# Fitting a nanobody to the strands of ribosomal protein uS17

Small ribosomal subunit protein uS17 poses a problem of mixed chemistry. It is rich in lysine and arginine, yet the strands at this site also display glutamates, threonines and aliphatic side chains. A binder has to cover the nonpolar surface while accommodating both kinds of charge nearby.

Target sequence: MEARNLRKTRTGVVTSNKMEKTITVAVERKVKHPIYGKFVKKTTKFHAHDDKNECSIGDIVKIMETRPLSKTKRWRLVEVVEKVK

Starting nanobody (VHH) sequence: DVQLVESGGGLVQPGGSLRLSCAASGDIGIILGMGWYRQAPGKQRELVATINYLGYTRYADSVKGRFTISRDNAKNTVYLQMNSLRPEDTAVYYCNALEVNDDNRTTRYWGQGTLVTVSS

Backbone model:
Amino acid sequence: MEARNLRKTRTGVVTSNKMEKTITVAVERKVKHPIYGKFVKKTTKFHAHDDKNECSIGDIVKIMETRPLSKTKRWRLVEVVEKVK
Amino acid sequence: DVQLVESGGGLVQPGGSLRLSCAASGDIGIILGMGWYRQAPGKQRELVATINYLGYTRYADSVKGRFTISRDNAKNTVYLQMNSLRPEDTAVYYCNALEVNDDNRTTRYWGQGTLVTVSS
């Protein structure tokens, strides 16, 4: 059986933890500008499941793609890379 | 790879001020956060201050109210303004950066350190 690592991961900063077991993570990435060819930075926000409510706003976290947990929650917390507190 | 270049260390009298700078250069992905740690002789390296790319900061209790971390995101540069310096602030200060690359791997980089001596 082949090992699967096809689920996407993202790393970013927690911007909200107001909802129970849910964090919002801002992820910044470099993307190539379609016209000028230069790299620019874009930020996307993701909703992720934090089953233990362990994240604080400002934490640097890794999230992984999962089955949809709600209409907007398609990610789960995998690792807290750096705590702000 | 990312290179960190530190500057601003030196000798200063108690009560004085110094401003440290650290610039990241090289093949940089996304800098998630940067900061300063310090190590005095015979002591373990300790966190001084960190700031992430959204501006959230953390300070060691021993420096709160005296030190201010800031960053220039466009330059991938972090600054540490150190005011009201005390002899116990004497240490080698290390810049640190946390980078995520295109592979979604995180790597932590360290500078070589800059000496801060607070003495009469």

The structures here are models, so every effect on binding is a prediction rather than a measurement. Residues are numbered sequentially along each chain, without an antibody numbering scheme. Each step edits the incumbent, the best binder so far, and is compared with it.

## The target's V13 patch and its surroundings

Step 1 is Y53->R + Y56->F, both in CDR2. Y53 rests on target V13 and E28 and hydrogen-bonds to the A26 backbone; Y56 covers target V13, I57 and G58. With this variant, binding is expected to stay level, and the incumbent remains. R53 forms a salt bridge with target E28 but sits near the like charge of K41, while F56 trades target V13 for V84. Gains and losses may cancel.

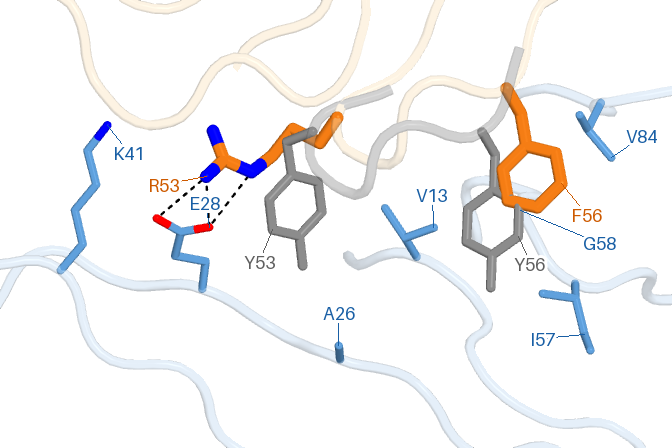
Y53->R + Y56->F near target V13, E28, K41, I57 and V84, with old side chains gray, new ones orange and target residues blue. Only one of the repeated predictions is pictured each time, with dashes for its possible hydrogen bonds; the text follows the consensus of the predictions, so the two can differ.

Step 2 is G29->D + N52->Y + Y56->N. G29 grazes target K30, N52 touches V13 and hydrogen-bonds to the G58 backbone, and Y56 lies alongside. Predicted affinity falls, so the edits are dropped. D29 still only grazes, Y52 turns to target I60 and E82, and N56 makes little contact. Uncovering the target's V13 and G58 patch is a plausible cost.

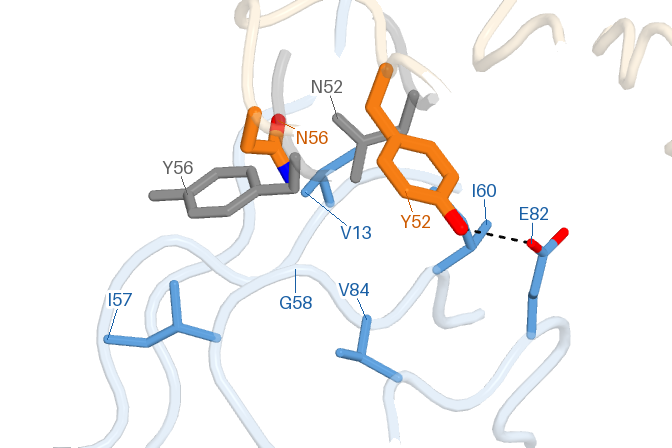
N52->Y + Y56->N with target V13, I57, G58, I60 and E82.

Step 3 is I30->K + N104->H. I30 lies against target E28, R29 and K41, and N104 hydrogen-bonds to the T9 backbone. The modelled binder then holds on more loosely than the incumbent. K30 of the binder pairs with target E28, and H104 leans on R10, but the binder's I28 loses its backbone hydrogen bond to target K30. One salt bridge may not repay the lost packing and hydrogen bonds.

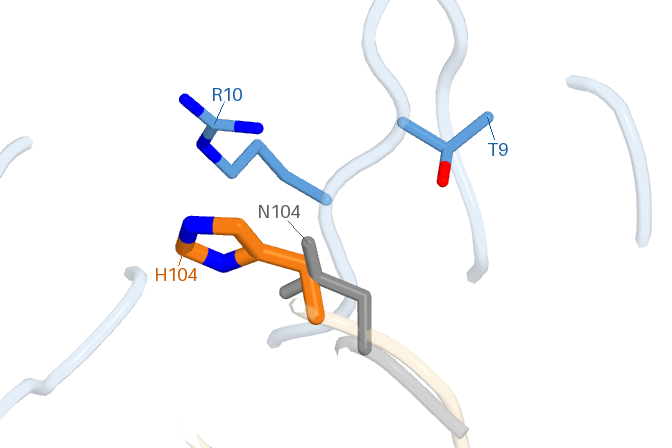
N104->H beside target T9 and R10.

Step 4 is Y53->H + R58->Q + R108->D. Y53 spans target V13, A26 and E28, R58 touches V84, and R108 forms a salt bridge with E82. This variant is predicted to be the weaker binder and is set aside. H53 hydrogen-bonds to target E28, and Q58 to the K83 and K85 backbone, but D108 has no stable partner. Reversing the charge opposite a glutamate is a likely liability.

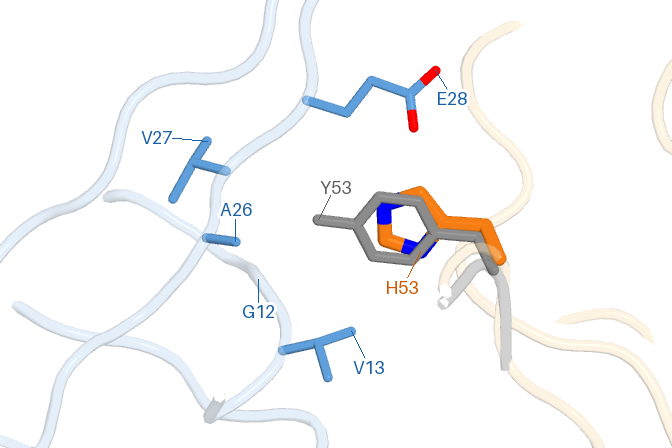
Y53->H among target V13, A26 and E28.

## The target's T9 to T11 strand, E82 and the CDR2 face

Step 5 is L54->P + R108->V. L54 sits on target V13, and R108 pairs with E82. The edits weaken the computed association and are discarded. P54 scarcely reaches V13, V108 finds no partner, and the binder's Y53 loses its bond to the target A26 backbone. Proline may distort CDR2, though the missing salt bridge could also be responsible.

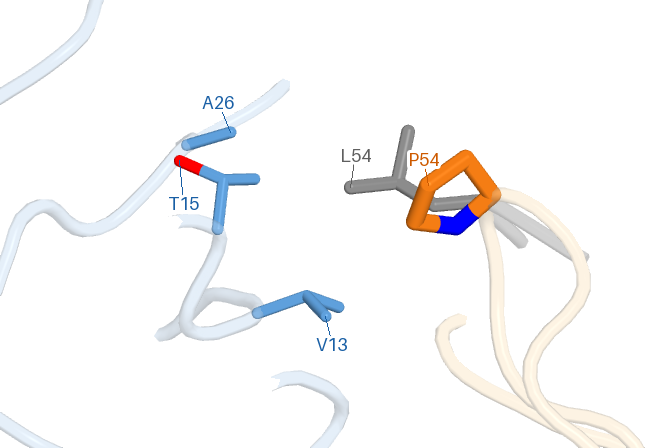
L54->P near target V13, T15 and A26.

Step 6 is Y53->I + N104->D. Y53 contacts target V13, A26 and E28, while N104 reaches only the T9 backbone. Binding is expected to increase, and this variant becomes the incumbent. I53 keeps just the packing on target E28. D104 hydrogen-bonds to target T9 and T11, including the T11 backbone, and nestles against R10. A carboxylate suits hydroxyl and backbone donors beside an arginine, making D104 the likelier contributor, although the edits are not separated.

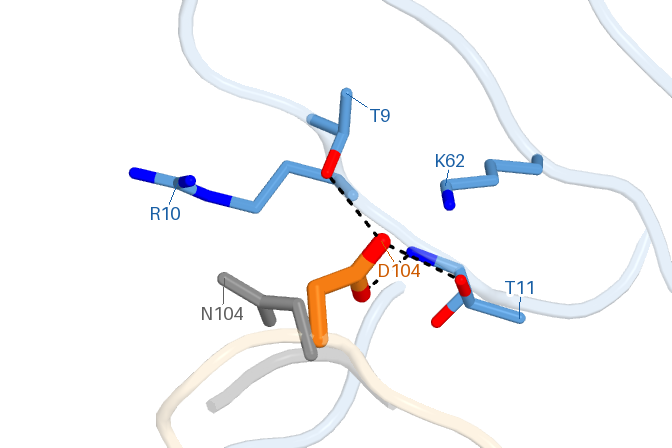
N104->D with target T9, R10, T11 and K62.

Step 7 is G33->R, at a CDR1 position with no lasting target contact. Predicted affinity rises, and R33 is carried forward. The arginine lies across target I60 and forms a salt bridge with E82, although the binder's L32 slips off T11. Its shape seems well suited here, with an aliphatic stem for the isoleucine and a charged tip for the glutamate.

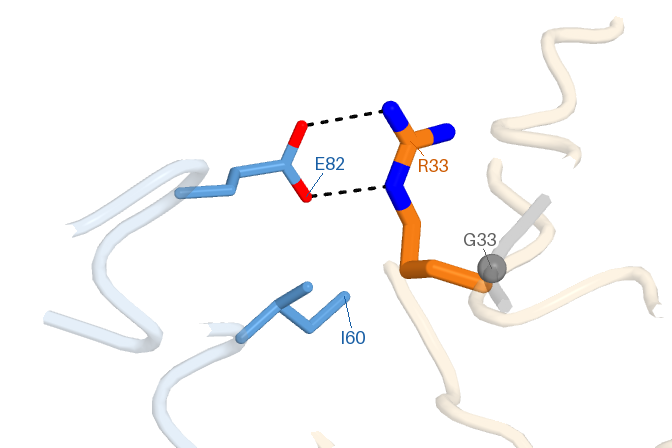
G33->R with target I60 and E82.

Step 8 is N52->D + D102->N + R108->K. N52 engages target V13 and the G58 backbone, D102 has no steady partner, and R108 pairs with E82. The binder is predicted to hold on less tightly, so the incumbent stays. K108 keeps the salt bridge and N102 gains a backbone hydrogen bond with target R29, but D52 hardly meets V13 or G58. Aspartate lacks asparagine's side-chain donor, which may explain the lost bond.

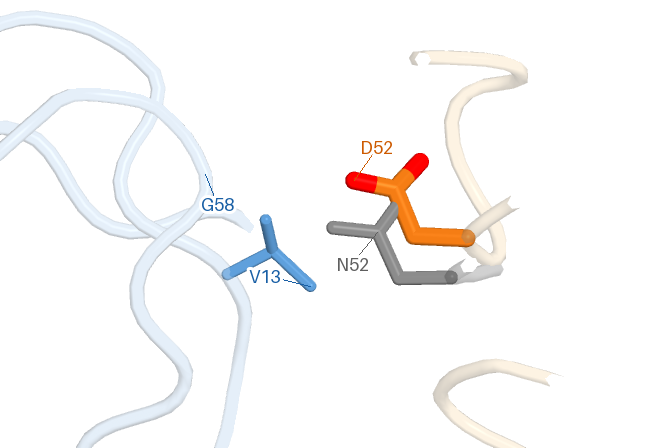
N52->D beside target V13 and G58.

Step 9 is D104->A + R108->W, replacing the side chains that bond to target T9 and T11 and to E82. The variant is predicted to be a much weaker binder than the incumbent. A104 still touches target T9 and R10 and bonds to T11 through its own backbone, while W108 makes no stable contact. Removing polar anchors from separate parts of the site probably compounds the loss.

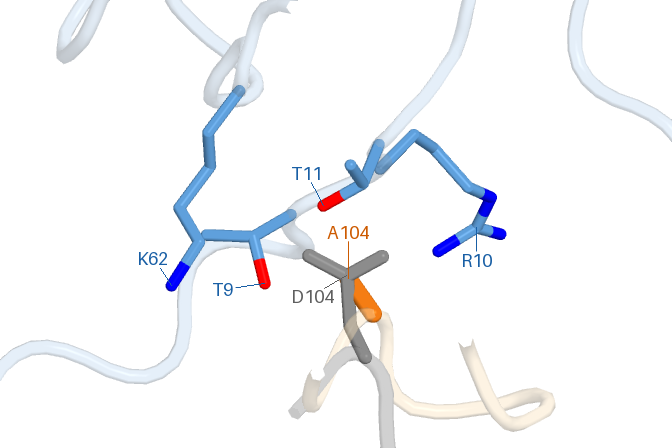
D104->A with target T9, R10, T11 and K62.

## The target's I60 region and the adjoining loops

Step 10 is R33->S + Y56->F + R108->Y. Both arginines pair with target E82, R33 also covers I60, and Y56 rests on I57 and G58. The computed association is essentially unchanged, and the edits are not kept. S33 and Y108 each hydrogen-bond to target E82, and F56 adds V84. Neutral donors can apparently serve this glutamate, though the phenylalanine may be masking a cost.

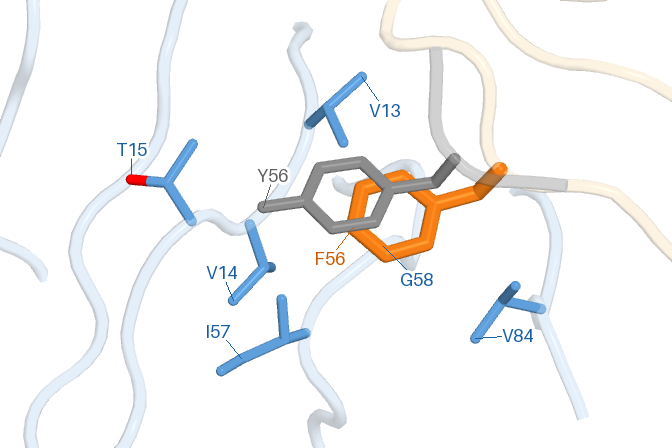
Y56->F near target V13, I57, G58 and V84.

Step 11 is L98->K, at a CDR3 leucine resting on target I60. Binding is expected to drop sharply, so the leucine stays. K98 leaves I60 for target V81 and E82, forming a salt bridge with E82 as the binder's R108 loses its own. The lysine seems merely to displace an existing partner while giving up hydrophobic contact.

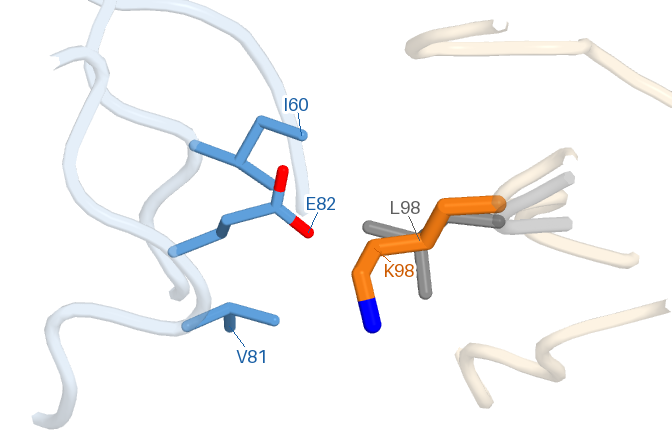
L98->K with target I60, V81 and E82.

Step 12 is Y56->F + E99->D + N101->D. Y56 touches target I57 and G58; E99 and N101 have no steady contacts. Predicted affinity increases, and this variant takes over as incumbent. F56 extends to target V84, while neither aspartate finds a partner. Added negative charge may suit this basic target, but the contacts do not settle the cause: F56 also touched V84 in the earlier variants that came out level.

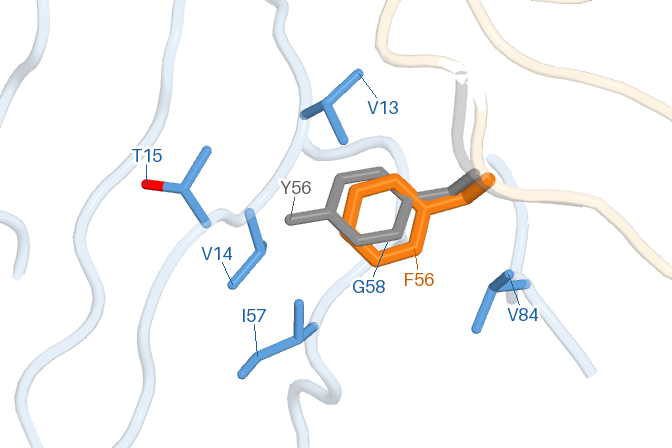
Y56->F with target I57, G58, V84 and nearby V13 to T15.

Step 13 is V100->H, at a valine that just brushes target T11. The modelled binder holds on more loosely, and the edit is dropped. H100 packs against T11, but the binder's D104 loses its hydrogen bonds to that residue and its contact with R10. The larger ring appears to crowd out a more valuable interaction.

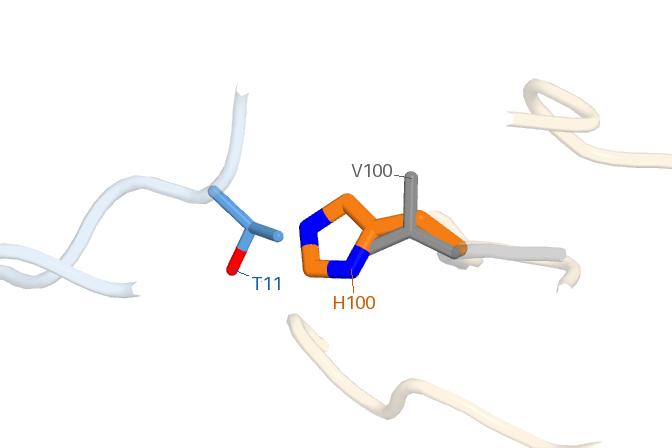
V100->H beside target T11.

Step 14 is L32->F. In the current incumbent, L32 bridges target T11 and I60. The variant is predicted to be the weaker binder, so L32 remains. F32 lies along target T11, G12 and V13 and lets go of I60. Branched leucine probably fits between the strands better than a flat ring does.

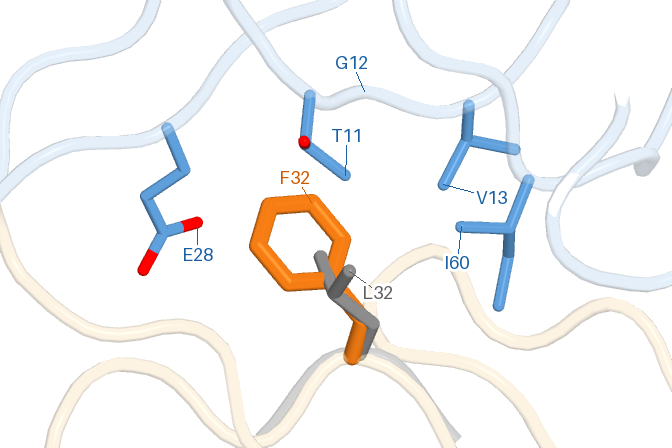
L32->F among target T11, G12, V13, E28 and I60.

## The binder's CDR1 and CDR3 flanks

Step 15 is I28->D + R108->K. The I28 backbone hydrogen-bonds to target K30, while R108 now bonds to the V81 backbone as well as pairing with E82. The edits weaken the predicted association and are not retained. D28 loses contact, and K108 keeps only the salt bridge. Lysine supplies the charge but perhaps cannot match arginine's spread of donors, and either lost bond could matter.

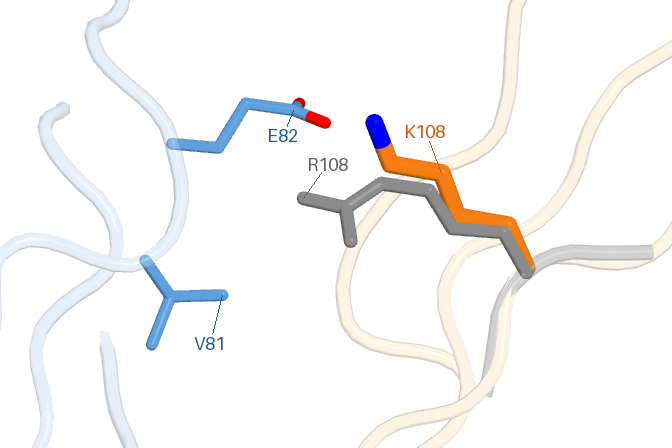
R108->K with target V81 and E82.

Step 16 is N52->L + D104->R. N52 bonds to the target G58 backbone, and D104 grips T9 to T11. Binding is expected to fall far below the incumbent's. L52 touches target V13 and G58 without the hydrogen bond, while R104 gives up the threonine bonds and sits close to R10. Repulsion between the arginines likely adds to those losses.

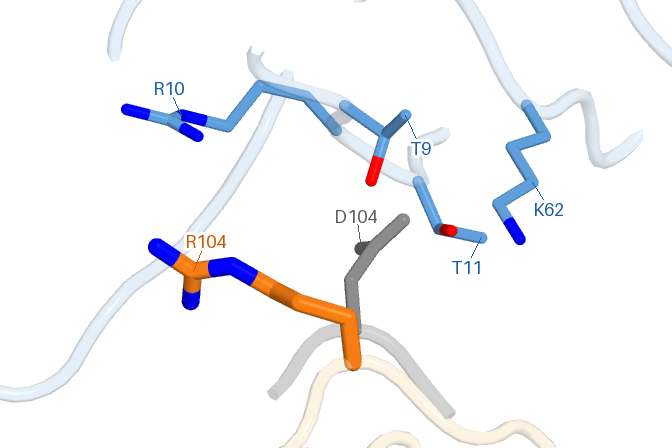
D104->R with target T9, R10, T11 and K62.

Step 17 is L98->I + D104->S + R108->N. L98 now touches target I60 and E82, D104 holds T9 to T11, and R108 engages V81 and E82. Computed affinity decreases, leaving the incumbent in place. S104 preserves hydrogen bonds to target T11 but not T9, I98 loses I60, and N108 disengages. Each edit sheds something, so the cost cannot be assigned to one.

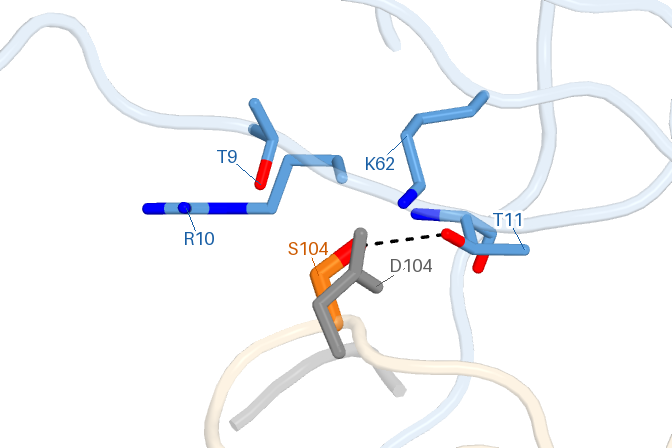
D104->S with target T9, R10, T11 and K62.

Step 18 is I30->K + R33->G + L54->I. I30 lies on target E28, R29 and K41, R33 on I60 and E82, and L54 on V13. The binder is predicted to hold on far more loosely, and the edits are discarded. I54 keeps target V13, but G33 barely reaches I60 and the new lysine engages only E28. The binder's I28 again loses its backbone bond, suggesting that CDR1 loosens at both ends.

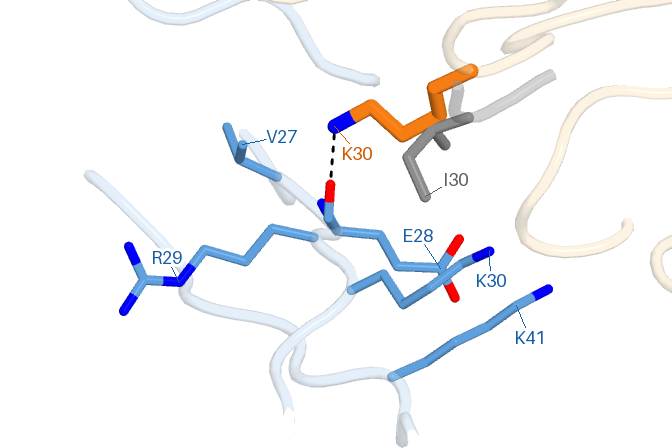
I30->K with target E28, R29, K30 and K41.

Step 19 is R33->G + F56->Y + D104->N. R33 engages target I60 and E82, F56 covers I57, G58 and V84, and D104 bonds to T9 and T11. This variant is predicted to be weaker than the incumbent. Y56 keeps the same contacts, whereas G33 and N104 only skim the target. The missing charged side chains are the likeliest explanation.

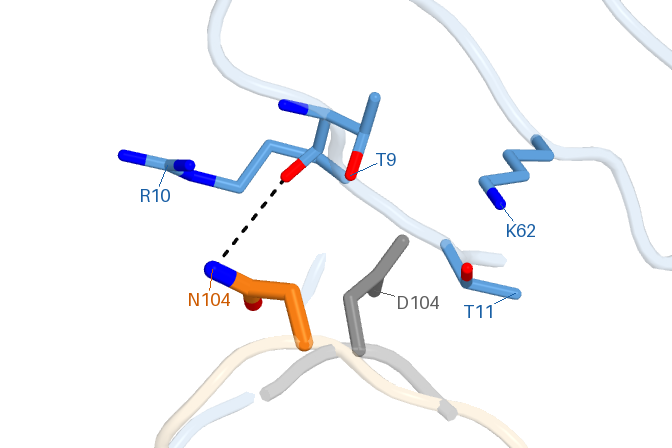
D104->N with target T9, R10, T11 and K62.

## The whole interface

The best design comes from step 12 and carries G33->R + Y53->I + Y56->F + E99->D + N101->D + N104->D. It is predicted to bind far better than the starting nanobody, with a confidently modelled interface.

Final sequence: DVQLVESGGGLVQPGGSLRLSCAASGDIGIILRMGWYRQAPGKQRELVATINILGFTRYADSVKGRFTISRDNAKNTVYLQMNSLRPEDTAVYYCNALDVDDDDRTTRYWGQGTLVTVSS

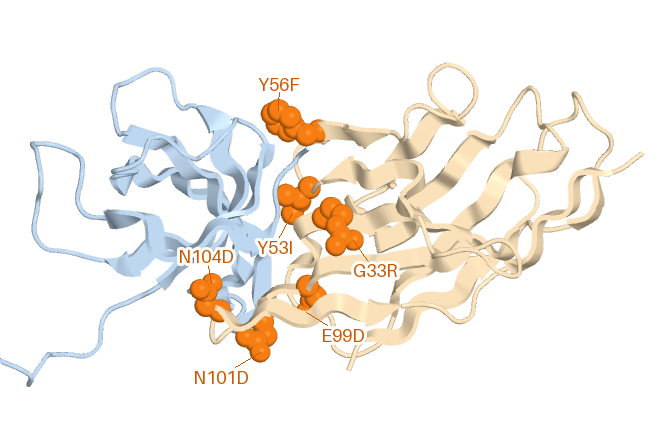
The final complex, with the target pale blue, the binder pale orange and side chains that differ from the start as orange spheres.

The predictions favor charged anchors around a nonpolar center. Binder position 104 does best with aspartate against target T9 to T11. Arginine at 33, the only edit predicted to help when tested alone, covers target I60 and reaches E82. Arginine at 108 also serves E82, although serine and tyrosine donors at these two positions are tolerated together alongside F56.

In the center, the models favor binder leucines at 32 and 98 on target I60, asparagine at 52 for the G58 backbone, and an aromatic ring at 56 over I57 and G58. With less direct evidence, they support aliphatic side chains at 30, 53 and 54, and aspartates at 99 and 101.

They disfavor positive charge at binder position 104 beside target R10, lysine at 30 or 98, extra bulk at 32 or 100, and side chains at 108 that abandon E82. On this surface, a new contact seldom helps predicted binding if it displaces one that already fits.